A phenylalanine on one of the target's strands lies beneath both a loop and a strand of the starting binder, in a site that mixes nonpolar side chains with charged ones. The target is a GntR family transcriptional regulator from Streptomycetaceae, and its partner is a 65-residue minibinder. Nothing here comes from an experiment: structures and effects on binding alike are computed.

Target: MLRDNHRHQWEKDRARRPLTTRAATGTTEHDTGLDLRDLVFHAHYREIPAPPRLARPFGVAEGTPLLERDYRTRHSAESAPFSLVASYLVRDLIAANPALLDAANEPWPGGTHHQLYTVGIEIGRVEERVSARPPTPQETRELGLPPGAPVLLLRKTSYDITDRVVEIAEVTLPGDRADLLFTTPLERW

Starting binder, our first baseline: GSVIESDGYRAKVDRYDDDSGNAVYLIYLTDLNDPDGKVRLFRVVLNDNDQALLLTSREVDEDEQ

Co-folded model of the target and the binder:
């Protein structure tokens, strides 16, 4: 079963790498597809006024300040990123901790869950929706998509324990037929 | 795993956390307008800040569906 082999391979790879950072254990492991040192991360923050499409699910007025957190991940050997992320938070919900407004604090240990915890917010559930569609012209340029390639869109809506929306994240990925699969031979222990 | 059909595509998603707390998404994509089209499996790993750590894809065998 190919699905079973892939899951087994991923679990074996995790068992070989401690839960610490790649830098702590990477010199004894060889896994070019999972080597975080081959990745370039970009993060940029900006404040935007909430457009109707975000104001509505957040339950805030149009124009309410949102923190937009833009992420890109690129393989160091490639010129185009393979991931575009826009994360949205209601600024006034997180402003009690000014460190959350500063992109220099990325990567944040514990991620968005811990960031929200620092301002008294507990995420109670996450709703995830996946779809595909034709790219916009900007997505085609940014992702370096070939003609006819779709994008995969993953939208994550995070609700706190009172059922209030506290984050919306939109992840856009290339959906083209080019193989991005890395073959990872199992290393002997 | 939810299934969504939109814009001529069908997407089925499964999600789990790996041992490091990263989210792993298995996305099965079908182009509904391609009569010979095979399902493609995308494996996406996101850290807890939604930064992508991995994206792979391959065609799926018939017995994997």
């Amino acid at each position: 079963m190919l699905r079973d082999n892939h899951r087994h391979q991923w679990e074996k790879d995790r068992a070989r790498r401690p839960l610490t950072t790649r830098a702590a254990t990477g010199t004894t492991e060889h896994d070019t597809g999972l080597d975080l040192r081959d990745l370039v991360f970009h993060a940029h923050y900006r404040e935007i006024p909430a457009p109707p499409r975000l104001a509505r699910p957040f339950g805030v007025a149009e124009g309410t300040p949102l923190l937009e957190r833009d992420y890109r991940t690129r393989h160091s050997a490639e010129s185009a990123p393979f991931s575009l992320v826009a994360s949205y938070l209601v600024r006034d919900l997180i402003a009690a901790n000014p460190a959350l407004l500063d992109a220099a604090n990325e990567p944040w240990p514990g991620g968005t869950h811990h960031q929200l915890y620092t301002v008294g917010i507990e995420i109670g559930r996450v709703e995830e929706r996946v779809s595909a569609r034709p790219p916009t012209p900007q997505e085609t340029r940014e992702l370096g998509l070939p003609p006819g390639a779709p994008v995969l869109l993953l939208r994550k809506t995070s609700y706190d324990i009172t059922d209030r929306v506290v984050e919306i994240a939109e992840v856009t990925l290339p959906g083209d037929r080019a193989d991005l699969l890395f073959t990872t031979p199992l290393e002997r222990w | 795993g939810s299934v969504i059909e939109s814009d001529g595509y069908r997407a089925k998603v499964d999600r789990y956390d790996d041992d490091s707390g990263n989210a792993v998404y298995l996305i099965y994509l079908t182009d509904l307008n391609d009569p010979d089209g095979k399902v493609r499996l995308f494996r996406v790993v996101l850290n807890d800040n939604d930064q992508a750590l991995l994206l792979t894809s391959r065609e799926v065998d018939e017995d994997e569906q």

## Positions 7 and 51

What happens if we change the binder's aspartate 7 to alanine and glutamine 51 to lysine? Predicted binding is weaker. Ala7 still touches the target's Arg133, though without a complementary charge. In a loop, Gln51 rests on the target's Phe41 and Tyr71, while lysine keeps only Phe41. Either loss could matter, and the baseline stays.

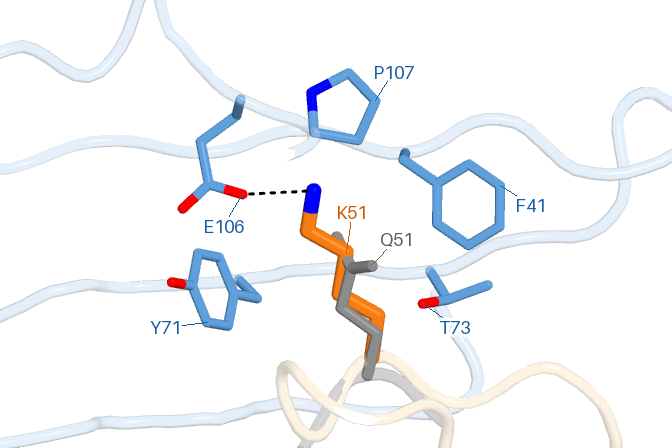
Glutamine 51 to lysine, with the old side chain gray, the new one orange, and target residues including Phe41 and Tyr71 blue. The close-ups each come from a single predicted structure, whose polar contacts are dashed; a bond that most other predictions lack is treated as absent in the text.

## Positions 9 and 53

How about tyrosine 9 to phenylalanine with leucine 53 to glutamine? The modelled interaction gets much weaker, with no reliable pose. In the baseline, Tyr9 lies against the target's Ala132 and Pro150, and Leu53 against its Phe41. A polar amide may suit that aromatic neighbour poorly, but the missing tyrosine hydroxyl could also contribute.

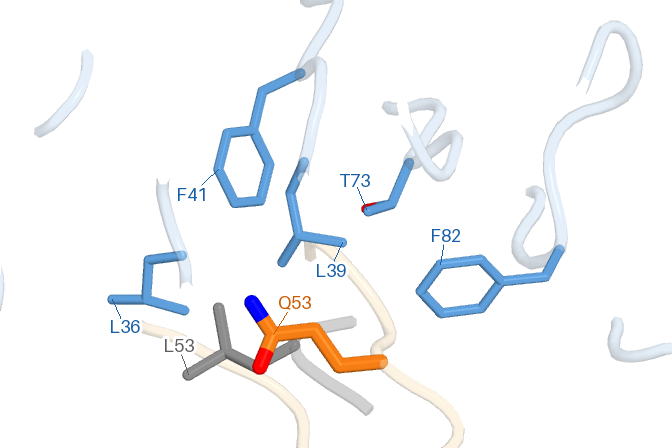
Leucine 53 to glutamine, overlaid on the baseline pose near the target's Leu36, Phe41 and Phe82.

## Positions 22 and 53

What do asparagine 22 to aspartate and leucine 53 to methionine do? Predicted binding is far weaker, and the binder cannot be placed with confidence. Asn22 has no lasting target contact, so suspicion falls on position 53. Methionine is nonpolar too, which suggests that leucine's branched shape matters against the target's Phe41.

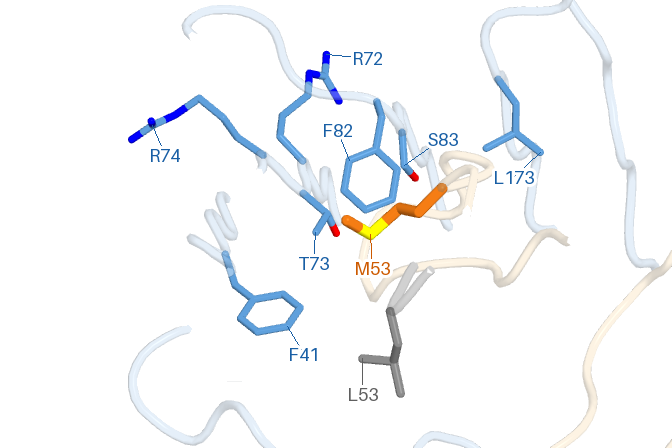
Leucine 53 to methionine, overlaid on the baseline pose near the target's Phe41, Thr73 and Phe82.

## Positions 53 and 55

Suppose we change leucine 53 to alanine and leucine 55 to glutamate? The modelled interaction weakens sharply. The binder shifts, and Ala53 meets the target's Phe82 instead of Phe41. Glu55 leaves leucine's cluster of target residues, Phe82, Pro174 and Leu180, for Trp10. Burying a carboxylate in so oily a patch is probably costly.

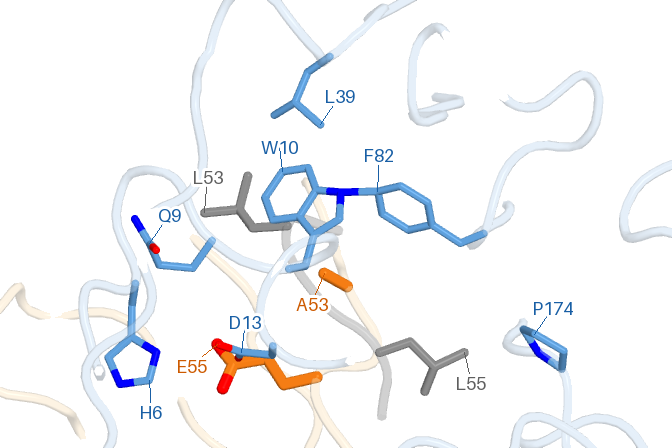
Leucine 55 to glutamate and leucine 53 to alanine, with the target's Trp10, Phe82 and Pro174.

## Positions 29 and 46

Where do leucine 29 to glutamine and leucine 46 to valine take us? To much weaker predicted binding, and an uncertain pose. Baseline Leu29 leans on the target's Leu152, while Leu46 just grazes its Leu154 and Val171. Making one polar and the other shorter plausibly thins the nonpolar contact between the strands.

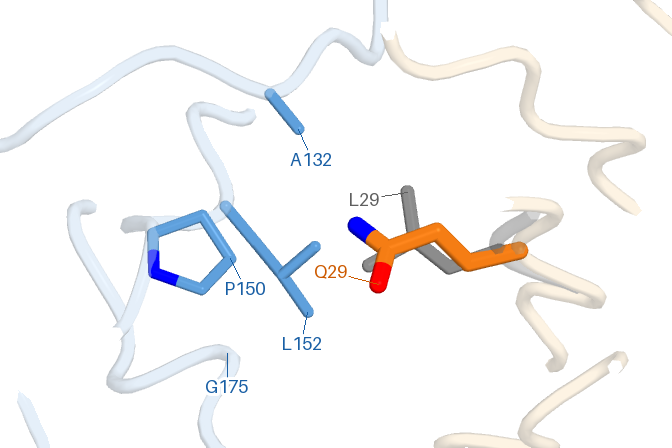
Leucine 29 to glutamine, overlaid on the baseline pose near the target's Pro150 and Leu152.

## Positions 14 and 58

What follows from aspartate 14 to tyrosine and arginine 58 to methionine? Predicted binding weakens. Neither residue at position 14 holds a target contact, and methionine gives up only Arg58's faint touch on the target's Asp179. The pose shifts, costing the binder's Asp48 its backbone hydrogen bond to the target's Thr112, but the local contacts do not explain why.

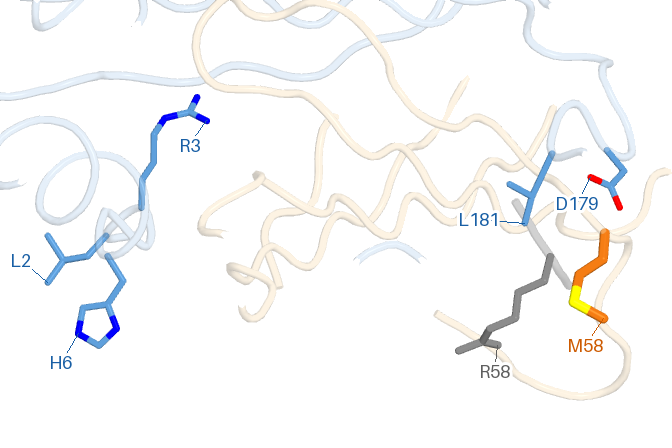
Arginine 58 to methionine, with the target's Asp179 and Leu181.

## Positions 9 and 58

And tyrosine 9 to valine with arginine 58 to tyrosine? Here the modelled interaction gets far weaker. Neither new residue keeps a steady target contact, so Tyr9's hold on the target's Ala132 and Pro150 is gone. The binder moves and loses salt bridges to the target's Arg177 and Asp179. Since phenylalanine also appears in a weaker variant, position 9 may need more than a ring.

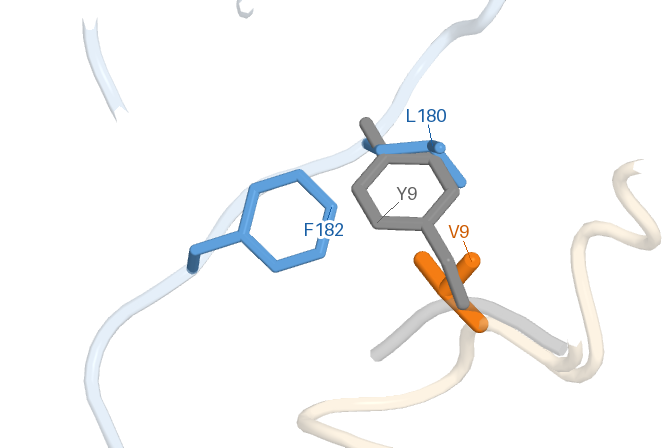
Tyrosine 9 to valine, with the old binder overlaid on the new pose near the target's Leu180 and Phe182.

## Positions 18 and 57

What comes of aspartate 18 to serine and serine 57 to phenylalanine? Predicted binding is weaker. Ser18 gains a hydrogen bond to the target's Asp31. Phe57 spreads over the target's Asp176, Arg177 and Ala178, but cannot make serine's hydrogen bond to the Ala178 backbone. The pose shifts and other contacts with Arg177 vanish, so this polar loop may prefer a small partner.

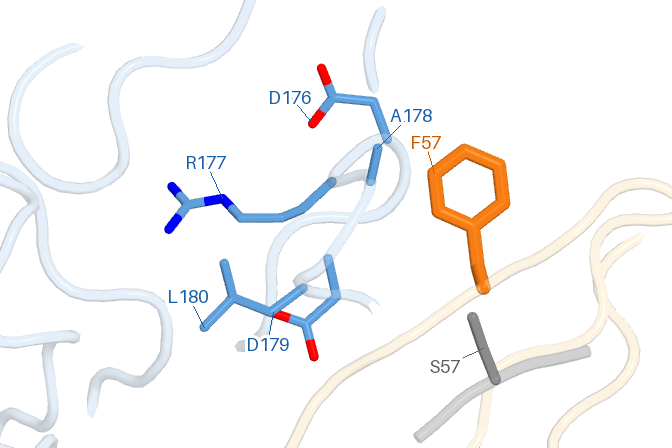
Serine 57 to phenylalanine, with the target's Asp176, Arg177 and Ala178.

## Positions 43 and 64

What about arginine 43 to glutamate and glutamate 64 to aspartate? The modelled interaction is essentially unchanged. Neither position engages the target steadily before or after, which probably explains why even a charge reversal passes unnoticed. We keep the starting baseline.

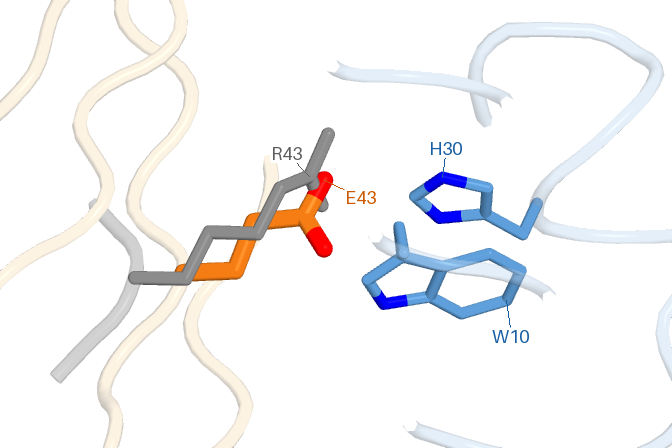
Arginine 43 to glutamate, with the target's Trp10 and His30.

## Positions 50 and 52

How does the binder fare with aspartate 50 to isoleucine and alanine 52 to threonine? Predicted binding is much weaker, without a trustworthy pose. Baseline Asp50 forms a salt bridge with the target's Lys156, despite the like charge of its Glu167 nearby. Isoleucine cannot do that. Ala52 touches the target's Phe82 and bonds to its Thr73 through the backbone, a snug spot that branched threonine may crowd.

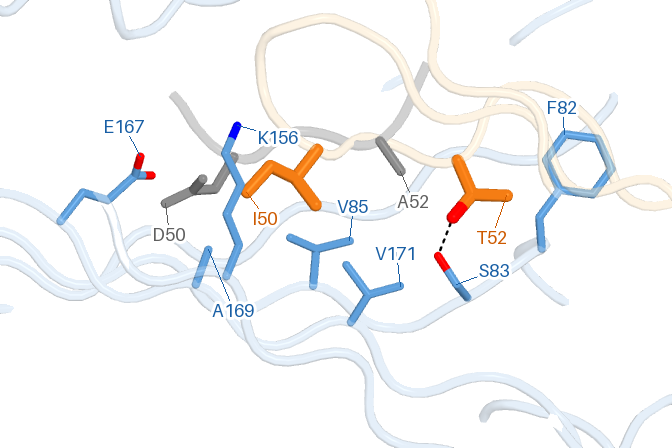
Aspartate 50 to isoleucine and alanine 52 to threonine, with the target's Phe82, Lys156 and Glu167.

## Positions 56 and 63

What if we change threonine 56 to tryptophan and aspartate 63 to valine? The modelled interaction gets weaker. Thr56 nestles against the target's Leu180 and Leu181, whereas tryptophan merely brushes Leu181 in a shifted pose. Position 63 stays clear of the target, so the bulky ring is the likelier cause.

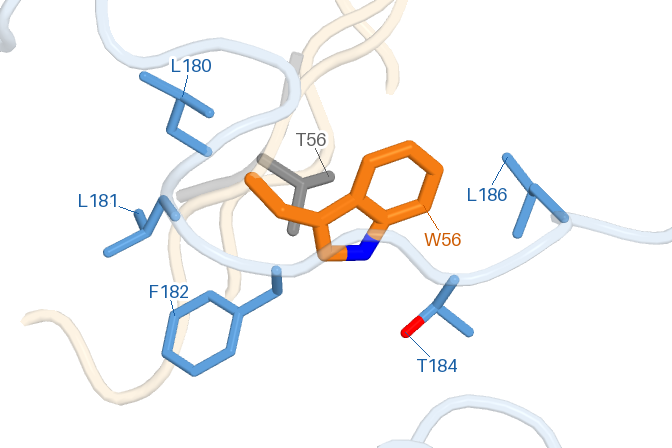
Threonine 56 to tryptophan, with the target's Leu180, Leu181 and Phe182.

## Positions 40 and 49

What do we get from arginine 40 to glutamine and asparagine 49 to glutamine? Predicted binding is stronger, and this variant becomes the baseline. The pose shifts, and position 40 surrenders its salt bridge to the target's Asp179 and its hydrogen bond to the Arg177 backbone. Asn49 touches only the target's Gly111, but Gln49 also hydrogen-bonds to Tyr71, Thr112 and Gln115. One extra methylene seems to bring the amide within reach, although the two substitutions are never tested apart.

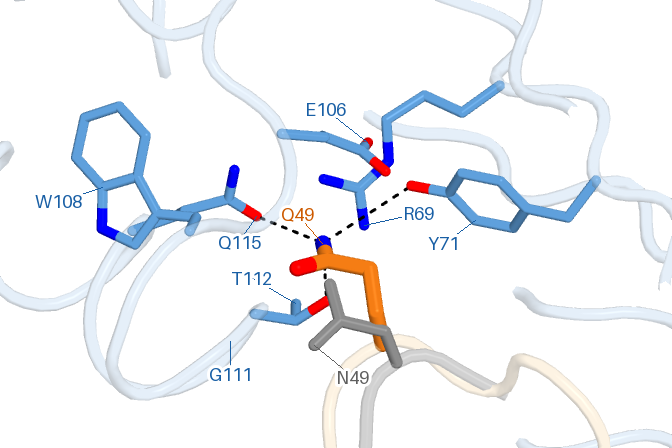
Asparagine 49 to glutamine, with the target's Tyr71, Thr112 and Gln115.

## Positions 6 and 11

From there, what do serine 6 to glutamate and alanine 11 to valine do? The modelled interaction gets stronger, and both are carried into the new baseline. Ser6 hardly reaches the target, whereas Glu6 forms a salt bridge with its Arg129. Val11 keeps alanine's contacts with the target's Val130 and Ser131 and adds Ala132. The pose adjusts, and both charge pairing and fuller packing along this strand may help.

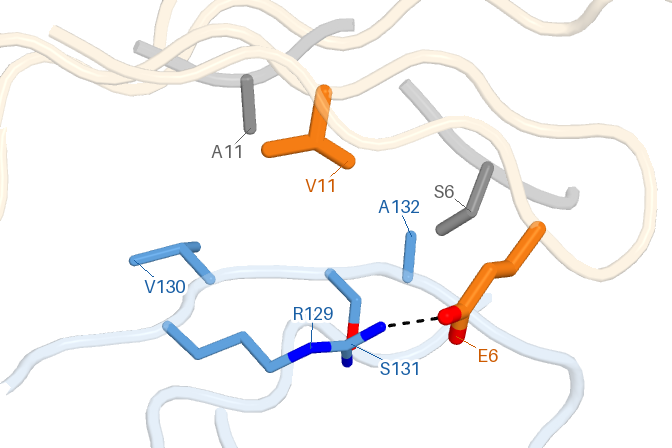
Alanine 11 to valine and serine 6 to glutamate, with the target's Arg129, Val130, Ser131 and Ala132.

## Positions 6 and 15

How about glutamate 6 to glycine with arginine 15 to glutamine? Predicted binding becomes far weaker. Two salt bridges disappear, from Glu6 to the target's Arg129 and from Arg15 to its Glu128. Gln15 hydrogen-bonds to the target's Asn5 instead, apparently a poor exchange for matching those neighbouring opposite charges.

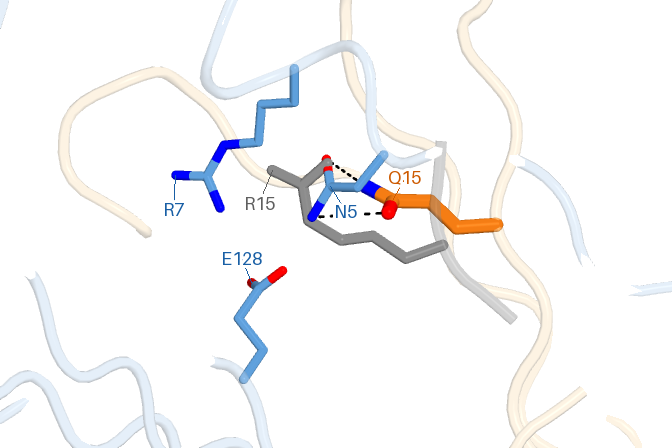
Arginine 15 to glutamine, with the target's Asn5, Arg7 and Glu128.

## Positions 25 and 53

What happens with tyrosine 25 to glutamine and leucine 53 to arginine? The modelled interaction gets much weaker, and no dependable pose emerges. Baseline Tyr25 hydrogen-bonds to the target's Glu128 and covers its Leu154, a double role that glutamine would struggle to fill. Leu53 now rests on the target's Leu36 and Phe41, unpromising surroundings for a charge.

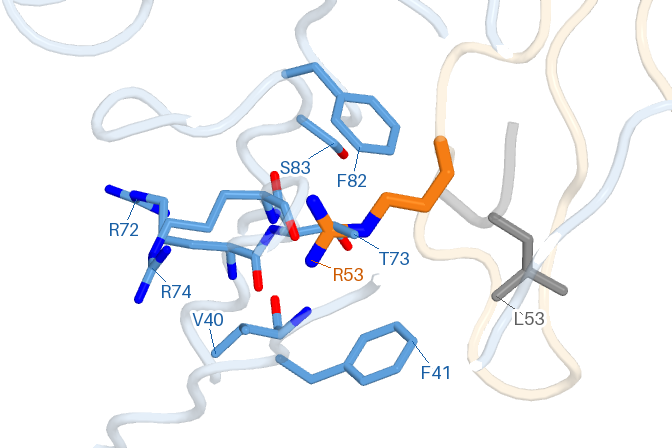
Leucine 53 to arginine, overlaid on the baseline pose near the target's Phe41, Thr73 and Phe82.

## Positions 25 and 55

And tyrosine 25 to arginine with leucine 55 to valine? Again predicted binding is far weaker and the pose doubtful. Arginine could pair with the target's Glu128, but has no ring to lay on Leu154. Valine may be too short for the target's Phe82, Pro174 and Leu180, suggesting that position 55 needs reach as well as nonpolar character.

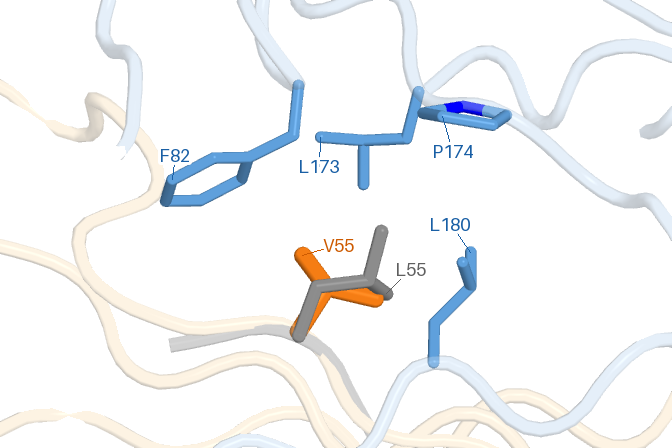
Leucine 55 to valine, overlaid on the baseline pose near the target's Phe82, Pro174 and Leu180.

## What the target wants

The best design carries serine 6 to glutamate, alanine 11 to valine, arginine 40 to glutamine and asparagine 49 to glutamine. Its predicted binding is far stronger than the starting binder's, with a confidently modelled interface.

Final binder: GSVIEEDGYRVKVDRYDDDSGNAVYLIYLTDLNDPDGKVQLFRVVLNDQDQALLLTSREVDEDEQ

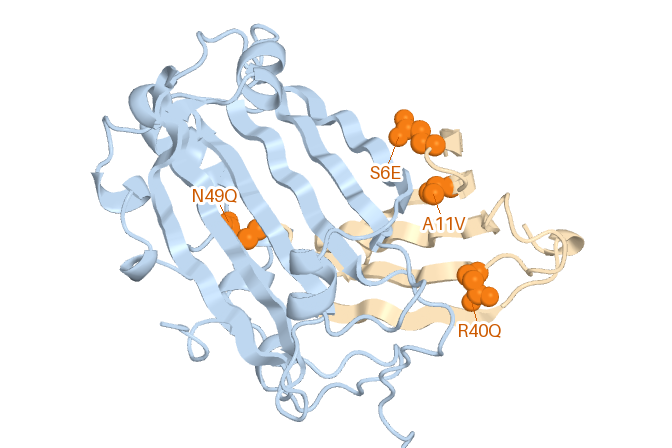
The final complex, with the target pale blue, the binder pale orange and the substituted side chains as orange spheres.

Because substitutions come in pairs, single positions are judged by inference. The predictions favor nonpolar binder residues on the target's oily patches: Leu53 on Phe41, Leu55 on Phe82, Pro174 and Leu180, Leu29 on Leu152, and Val11 along Val130 to Ala132. They favor tyrosines at binder positions 9 and 25, against the target's Pro150 and Leu154 respectively.

Around these, they favor matched polar partners: the binder's Glu6, Arg15 and Asp50 for the target's Arg129, Glu128 and Lys156, and the binder's Gln49 reaching the target's Tyr71 and Thr112. They argue against added bulk at binder positions 52, 56 and 57, against removing those salt bridges, and against shortening the contacting leucines or making them polar.